Researcher: The target is a glutaredoxin from Lachnospiraceae: MRVTLIGSHLCPDTVAAMNRLLAEGAEIEYKDILSCHRDLREYLNLRDNSPVFDEVRGTDRLGVPCFITEDGTVTLDIADVLGHR

The starting binder is a nanobody: EVQLVESGGGLVQPGGSLRLSCAASGRTFSSYTMGWYRQAPGKGRELVAGILSIGDLTGYADSVKGRFTISRDNAKNTLYLQMNSLRPEDTAVYYCAFSSSNTVGRRLELYDYWGQGTLVTVSS

A model of the two together, with the target as the first chain:
Amino acid sequence: MRVTLIGSHLCPDTVAAMNRLLAEGAEIEYKDILSCHRDLREYLNLRDNSPVFDEVRGTDRLGVPCFITEDGTVTLDIADVLGHR
Amino acid sequence: EVQLVESGGGLVQPGGSLRLSCAASGRTFSSYTMGWYRQAPGKGRELVAGILSIGDLTGYADSVKGRFTISRDNAKNTLYLQMNSLRPEDTAVYYCAFSSSNTVGRRLELYDYWGQGTLVTVSS
């Protein structure tokens, strides 16, 4: 399966998600919100506009790691990614 | 011309340690994703460990997690694999691979450059 992982190299949960996805045989495209403006802008567009981030907007939480499945589904729950296989 | 040269393979007893190196030349690879792959006799090439270009974000196959450590030294243009607590099932040819994309996975086509391999044999 292919998945886009949006996260931060400073986030232990991002590291854990990458390792879990690799163990399940996923192909992971990684985007890091602390490394370049392009990845940050993509994340901000999701955080601002996606209903998945409704509970995140207005708080100091980032909502990372964030996953985008091959069919374009956005989720914050790795179980949704593993169920899409 | 770009070249990746693995070294550090050899014969080691179970429970032993080895450190593999992958020296790169021909360009700077500091922005590349790097990985170690291995191929046991009669089997396909499998991912062992990857290190992304950003922030030393690393990932490991379950079979090596806790025993192997991937690292890199951008100043020396070199990738490393520290292998501890080696087991006979770790016997394989180990390859390094570098990709200009921030993508890690099993597909060999993800990687732009490959080394020729170094043999690791774990046997009593």

Where do they meet?

Modeller: The site spans a target helix carrying Val15, Met18, Asn19 and Leu22, a short loop, and a strand running from Glu27 through Tyr30. The nanobody's CDR2 lies against the helix and Tyr30, while CDR3 follows the strand. Numbering is sequential along each chain, without antibody conventions. All structures and outcomes here are computed, not measured.

Researcher: Call the best design so far the template. What does G105L in CDR3 do to it?

Modeller: Predicted binding is far weaker. The binder's Gly105 only grazes the target's Ala26 and Glu27, and with leucine there is no reliable docked arrangement. The loop may lack room for this side chain, or need a backbone shape that glycine allows.

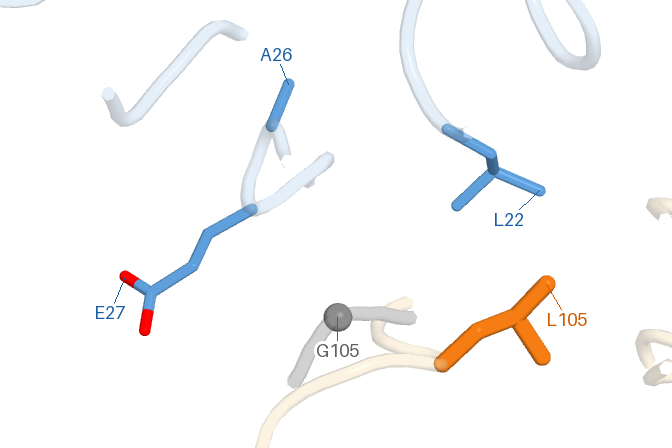
G105L beside target Leu22, Ala26 and Glu27, with the old side chain gray, the new one orange and target residues blue. Each close-up shows one of several predicted models, with close polar atoms joined by dashes; only those that persist from model to model count as bonds in the text.

Researcher: And T103F, in the same loop?

Modeller: The calculation strongly disfavors it. The binder's Thr103 rests against Glu27 and Glu29 on the target strand, whereas the phenylalanine candidate has no credible placement. A large ring may not fit where the chains run so close.

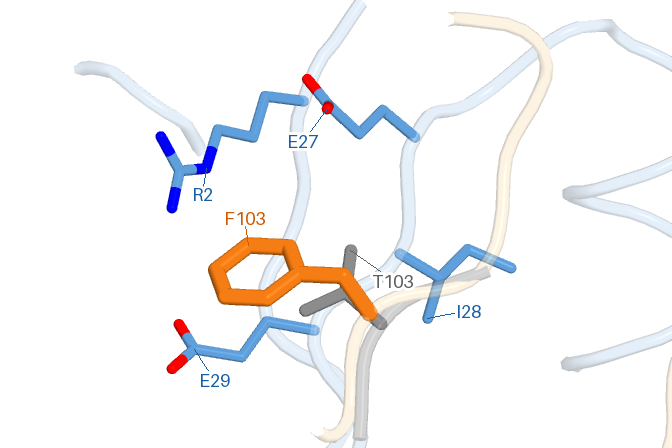
T103F with target Arg2, Glu27, Ile28 and Glu29.

Researcher: How does L57F in CDR2 fare?

Modeller: Predicted affinity is about level, so the template keeps leucine. Leu57 sits against the target's Val15, Met18 and Tyr30. Phenylalanine keeps those partners and reaches His9, but backbone hydrogen bonds from the binder's Thr58 and Tyr60 to the target's Asn19 disappear. The gain and loss may cancel.

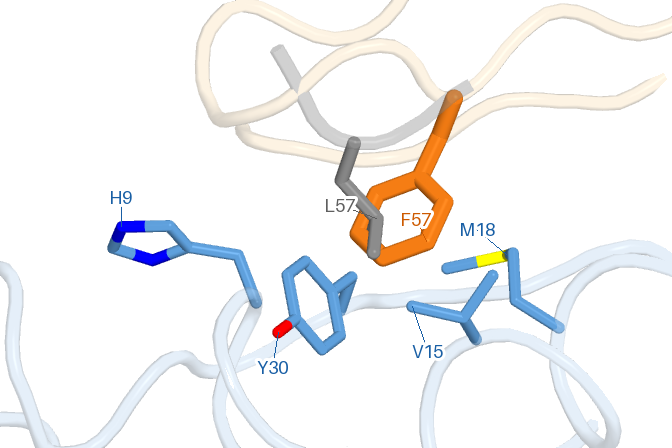
L57F with target His9, Val15, Met18 and Tyr30.

Researcher: What about T103V?

Modeller: This candidate is expected to be a stronger binder and becomes the template. Valine keeps threonine's contact with the target's Glu29 and leans on Arg2 instead of Glu27, while the binder's Arg107 now packs against Glu27. Valine has threonine's shape with a methyl replacing the hydroxyl, which plausibly suits the hydrocarbon stems of these charged residues.

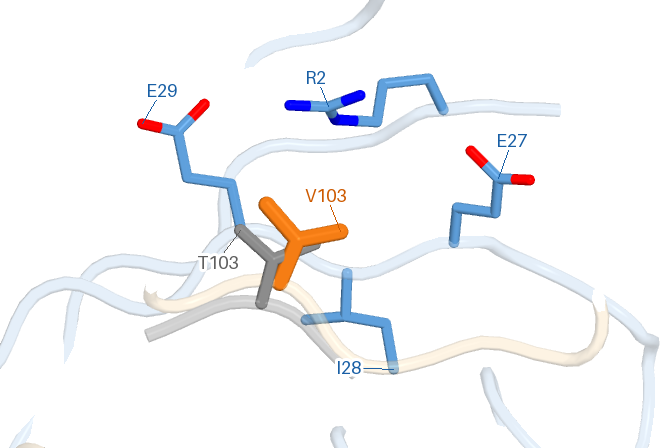
T103V with target Arg2, Glu27, Ile28 and Glu29.

Researcher: What follows from L57S?

Modeller: Predicted affinity falls sharply. In the current template, Leu57 covers the target's His9, Val15, Met18 and Tyr30; with serine, the binder has no dependable position. Since phenylalanine is tolerated, this largely nonpolar patch seems to need hydrophobic bulk that a small polar residue cannot supply.

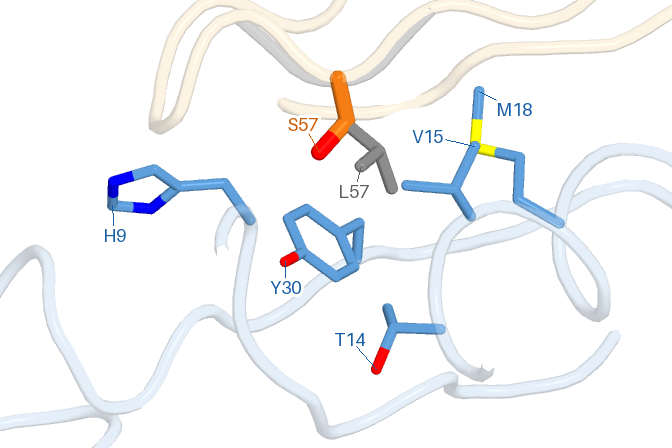
L57S, laid onto the earlier design's pose, with target His9, Thr14, Val15, Met18 and Tyr30.

Researcher: Take L110F, later in CDR3.

Modeller: It is expected to be a much weaker binder. Leu110 lies against the target's Glu27, and the swap leaves the docking uncertain. Both side chains are hydrophobic, so the trouble may be the ring's shape.

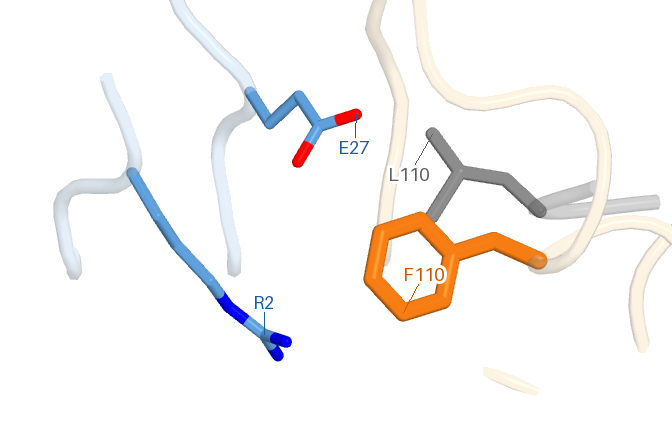
L110F with target Arg2 and Glu27.

Researcher: And V103P?

Modeller: That swap is heavily disfavored by the calculation. Valine's packing on the target's Arg2 and Glu29 gives way to no trustworthy complex. The binder's flanking Asn102 and Val104 form backbone hydrogen bonds with the target's Tyr30 and Ile28, and proline's constrained backbone could distort that strand-like pairing.

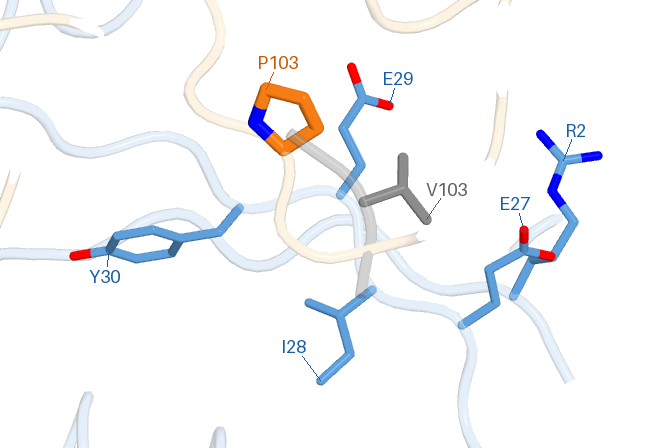
V103P with target Arg2, Glu27, Ile28, Glu29 and Tyr30.

Researcher: What happens with R107S in CDR3?

Modeller: Predicted binding is weaker. The binder's Arg107 packs against the target's Glu27 and forms a salt bridge with it, though it also lies near the positively charged Arg2. Serine removes that repulsion but hardly reaches Glu27. The attraction and packing apparently outweigh the cost of the nearby like charge.

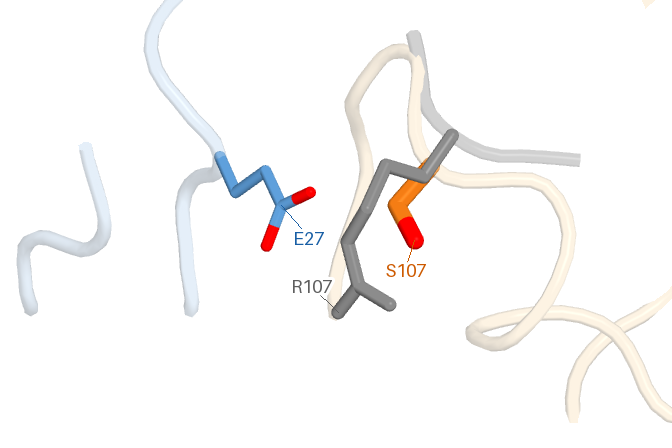
R107S with target Glu27.

Researcher: How about G59N in CDR2?

Modeller: The calculation shows no clear preference, and glycine stays. Gly59 merely brushes the target's Met18, Asn19 and Leu22, whereas asparagine packs on Leu22. The binder's Ile54 also picks up the target's Tyr30, and its Arg106 shifts from Gly25 to Ala23. There appears to be room here, but filling it with a polar amide brings no evident benefit.

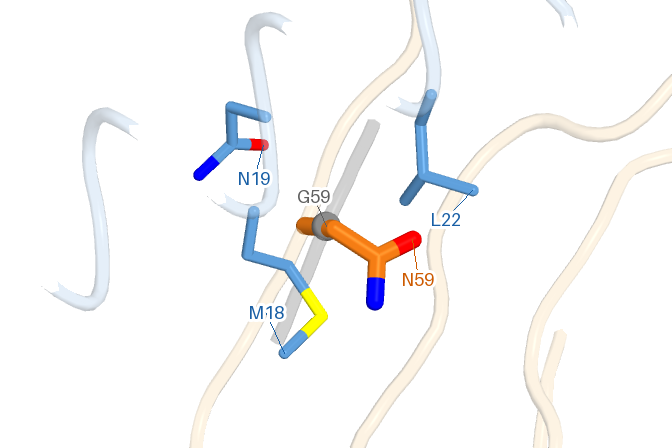
G59N with target Met18, Asn19 and Leu22.

Researcher: What does G105A give?

Modeller: A steep fall in predicted affinity. Glycine skims the target's Leu22, Ala26 and Glu27 in this template, and adding just a methyl leaves no convincing bound arrangement. That suggests the problem goes beyond leucine's bulk: either the gap is extremely tight or the backbone needs glycine's freedom.

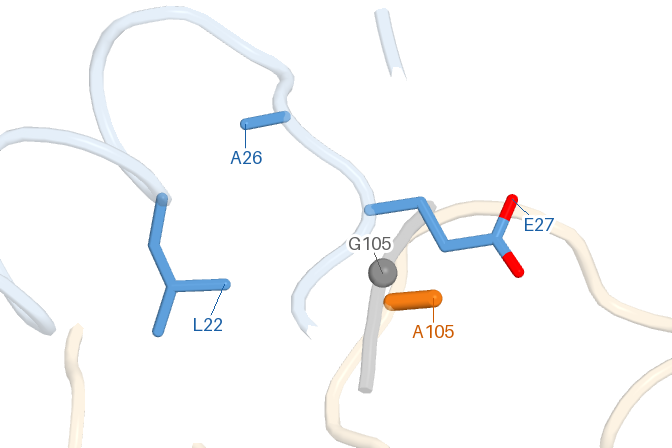
G105A with target Leu22, Ala26 and Glu27.

Researcher: And G105Y?

Modeller: Here too, predicted binding is much weaker. Tyrosine offers a broad surface in place of glycine's light touch on the target's Leu22, Ala26 and Glu27, yet the candidate cannot be placed with confidence. The same crowding or backbone strain could account for it.

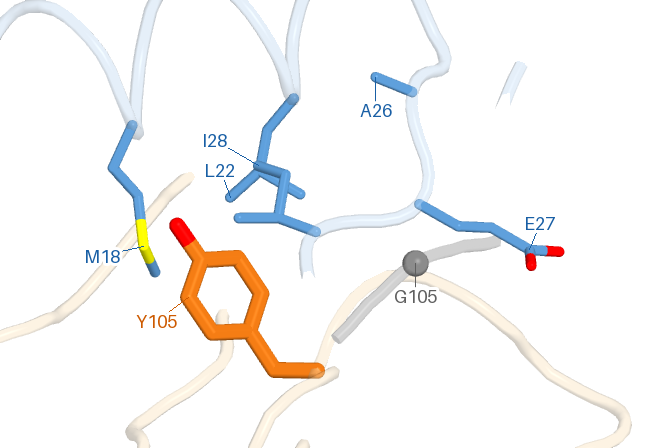
G105Y, laid onto the earlier design's pose, with target Met18, Leu22, Ala26, Glu27 and Ile28.

Researcher: What about its neighbor, with R106L?

Modeller: The calculation disfavors it by a wide margin. The binder's Arg106 lies over the target's Gly25, and leucine yields no reliable complex. That modest contact does not explain so large an effect. Arginine may suit the exposed backbone carbonyls at the helix end, to which leucine's side chain cannot donate hydrogen bonds.

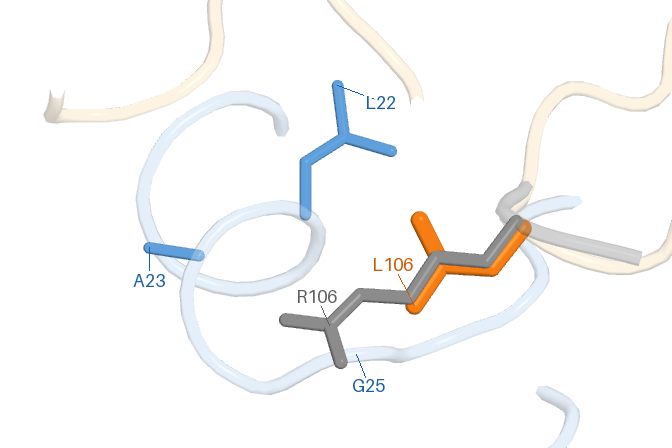
R106L with target Leu22, Ala23 and Gly25.

Researcher: How does L110V compare?

Modeller: Predicted affinity drops a long way. Leucine's contact with the target's Glu27 is replaced by an uncertain docking. With both a larger and a smaller hydrophobic residue disfavored, leucine's particular shape seems to matter, perhaps also in supporting CDR3. The target contact alone does not settle why.

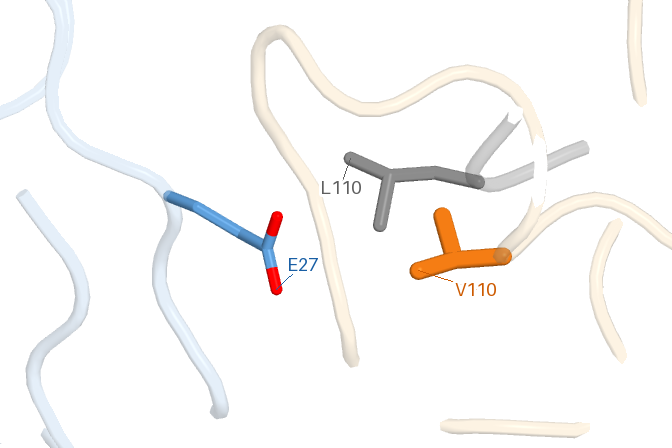
L110V with target Glu27.

Researcher: And G105T?

Modeller: This candidate is expected to bind far more weakly. Where glycine sits lightly by the target's Leu22, Ala26 and Glu27, threonine gives no dependable placement. Small, large, polar and aromatic replacements now agree, suggesting that the position is best left without a side chain.

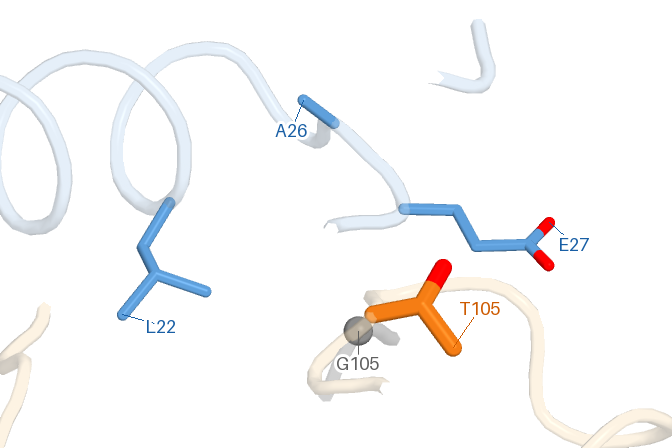
G105T with target Leu22, Ala26 and Glu27.

Researcher: What does D56G do in CDR2?

Modeller: Predicted binding is stronger, and the swap joins T103V in the template. Neither aspartate nor glycine touches the target consistently, and the binder's Ile54 loses its packing on the target's Asp32, so the contacts do not explain the gain. Glycine might ease the CDR2 turn, or removing a negative charge might help near the target's acidic residues.

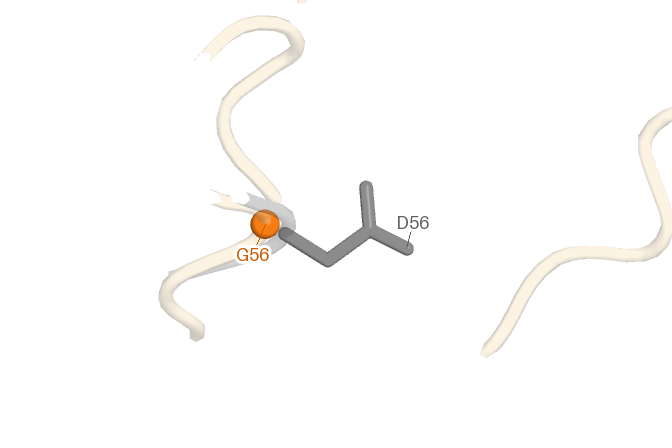
D56G, with no target residue close enough to be drawn.

Researcher: And V104I in CDR3?

Modeller: Predicted affinity rises, so isoleucine is carried forward. Valine packs on the target's Leu22 and Ile28 and pairs with the Ile28 backbone. Isoleucine preserves all this and extends to Met18, although the binder's Leu57 loses a contact with the target's Thr14. The extra carbon probably fills the hydrophobic space between helix and strand more fully.

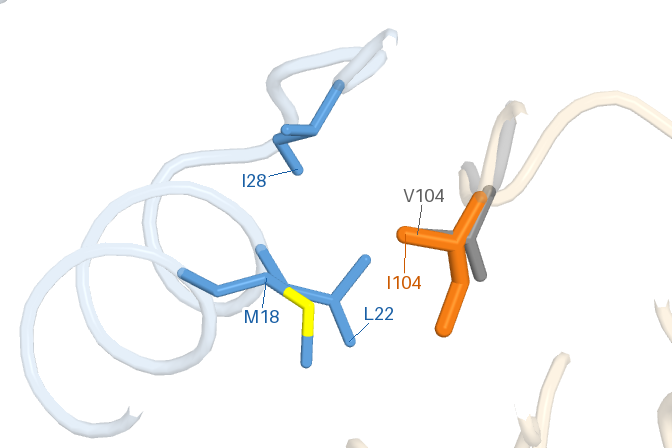
V104I with target Met18, Leu22 and Ile28.

Researcher: Which design comes out best overall?

Modeller: The one combining T103V, D56G and V104I: EVQLVESGGGLVQPGGSLRLSCAASGRTFSSYTMGWYRQAPGKGRELVAGILSIGGLTGYADSVKGRFTISRDNAKNTLYLQMNSLRPEDTAVYYCAFSSSNVIGRRLELYDYWGQGTLVTVSS

Its predicted binding is far stronger than the starting nanobody's, and its interface is modelled with confidence.

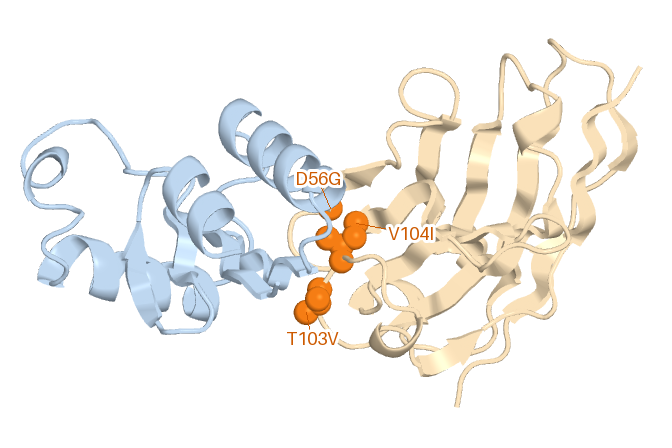
The whole final complex, with the target pale blue, the binder pale orange and side chains that differ from the start as orange spheres.

Researcher: So what does this target want from a binder?

Modeller: The predictions favor hydrophobic cover for its helix and neighboring strand. The binder's Ile104 fits among the target's Met18, Leu22 and Ile28, while position 57 needs a sizeable nonpolar side chain against His9, Val15, Met18 and Tyr30. The binder's Leu52 and framework Leu47 add to that cover, though neither is varied here.

Backbone hydrogen bonds hold the edges in the model: the binder's Asn102 and Ile104 pair with the target's Tyr30 and Ile28, its Thr58 and Tyr60 reach Asn19, and its Gly55 reaches Ser35. At binder position 103, compact, nonpolar valine is preferred, and at 56, glycine over aspartate. The predictions also favor keeping Arg106, which in the final design hydrogen-bonds to the target's Leu22 and Ala23 backbone, along with Arg107 for its salt bridge to Glu27 and Leu110 beside it.

They argue against replacing Gly105, putting phenylalanine or proline at 103, using a small polar residue at 57 or 107, swapping Arg106 for leucine, or changing the size of Leu110.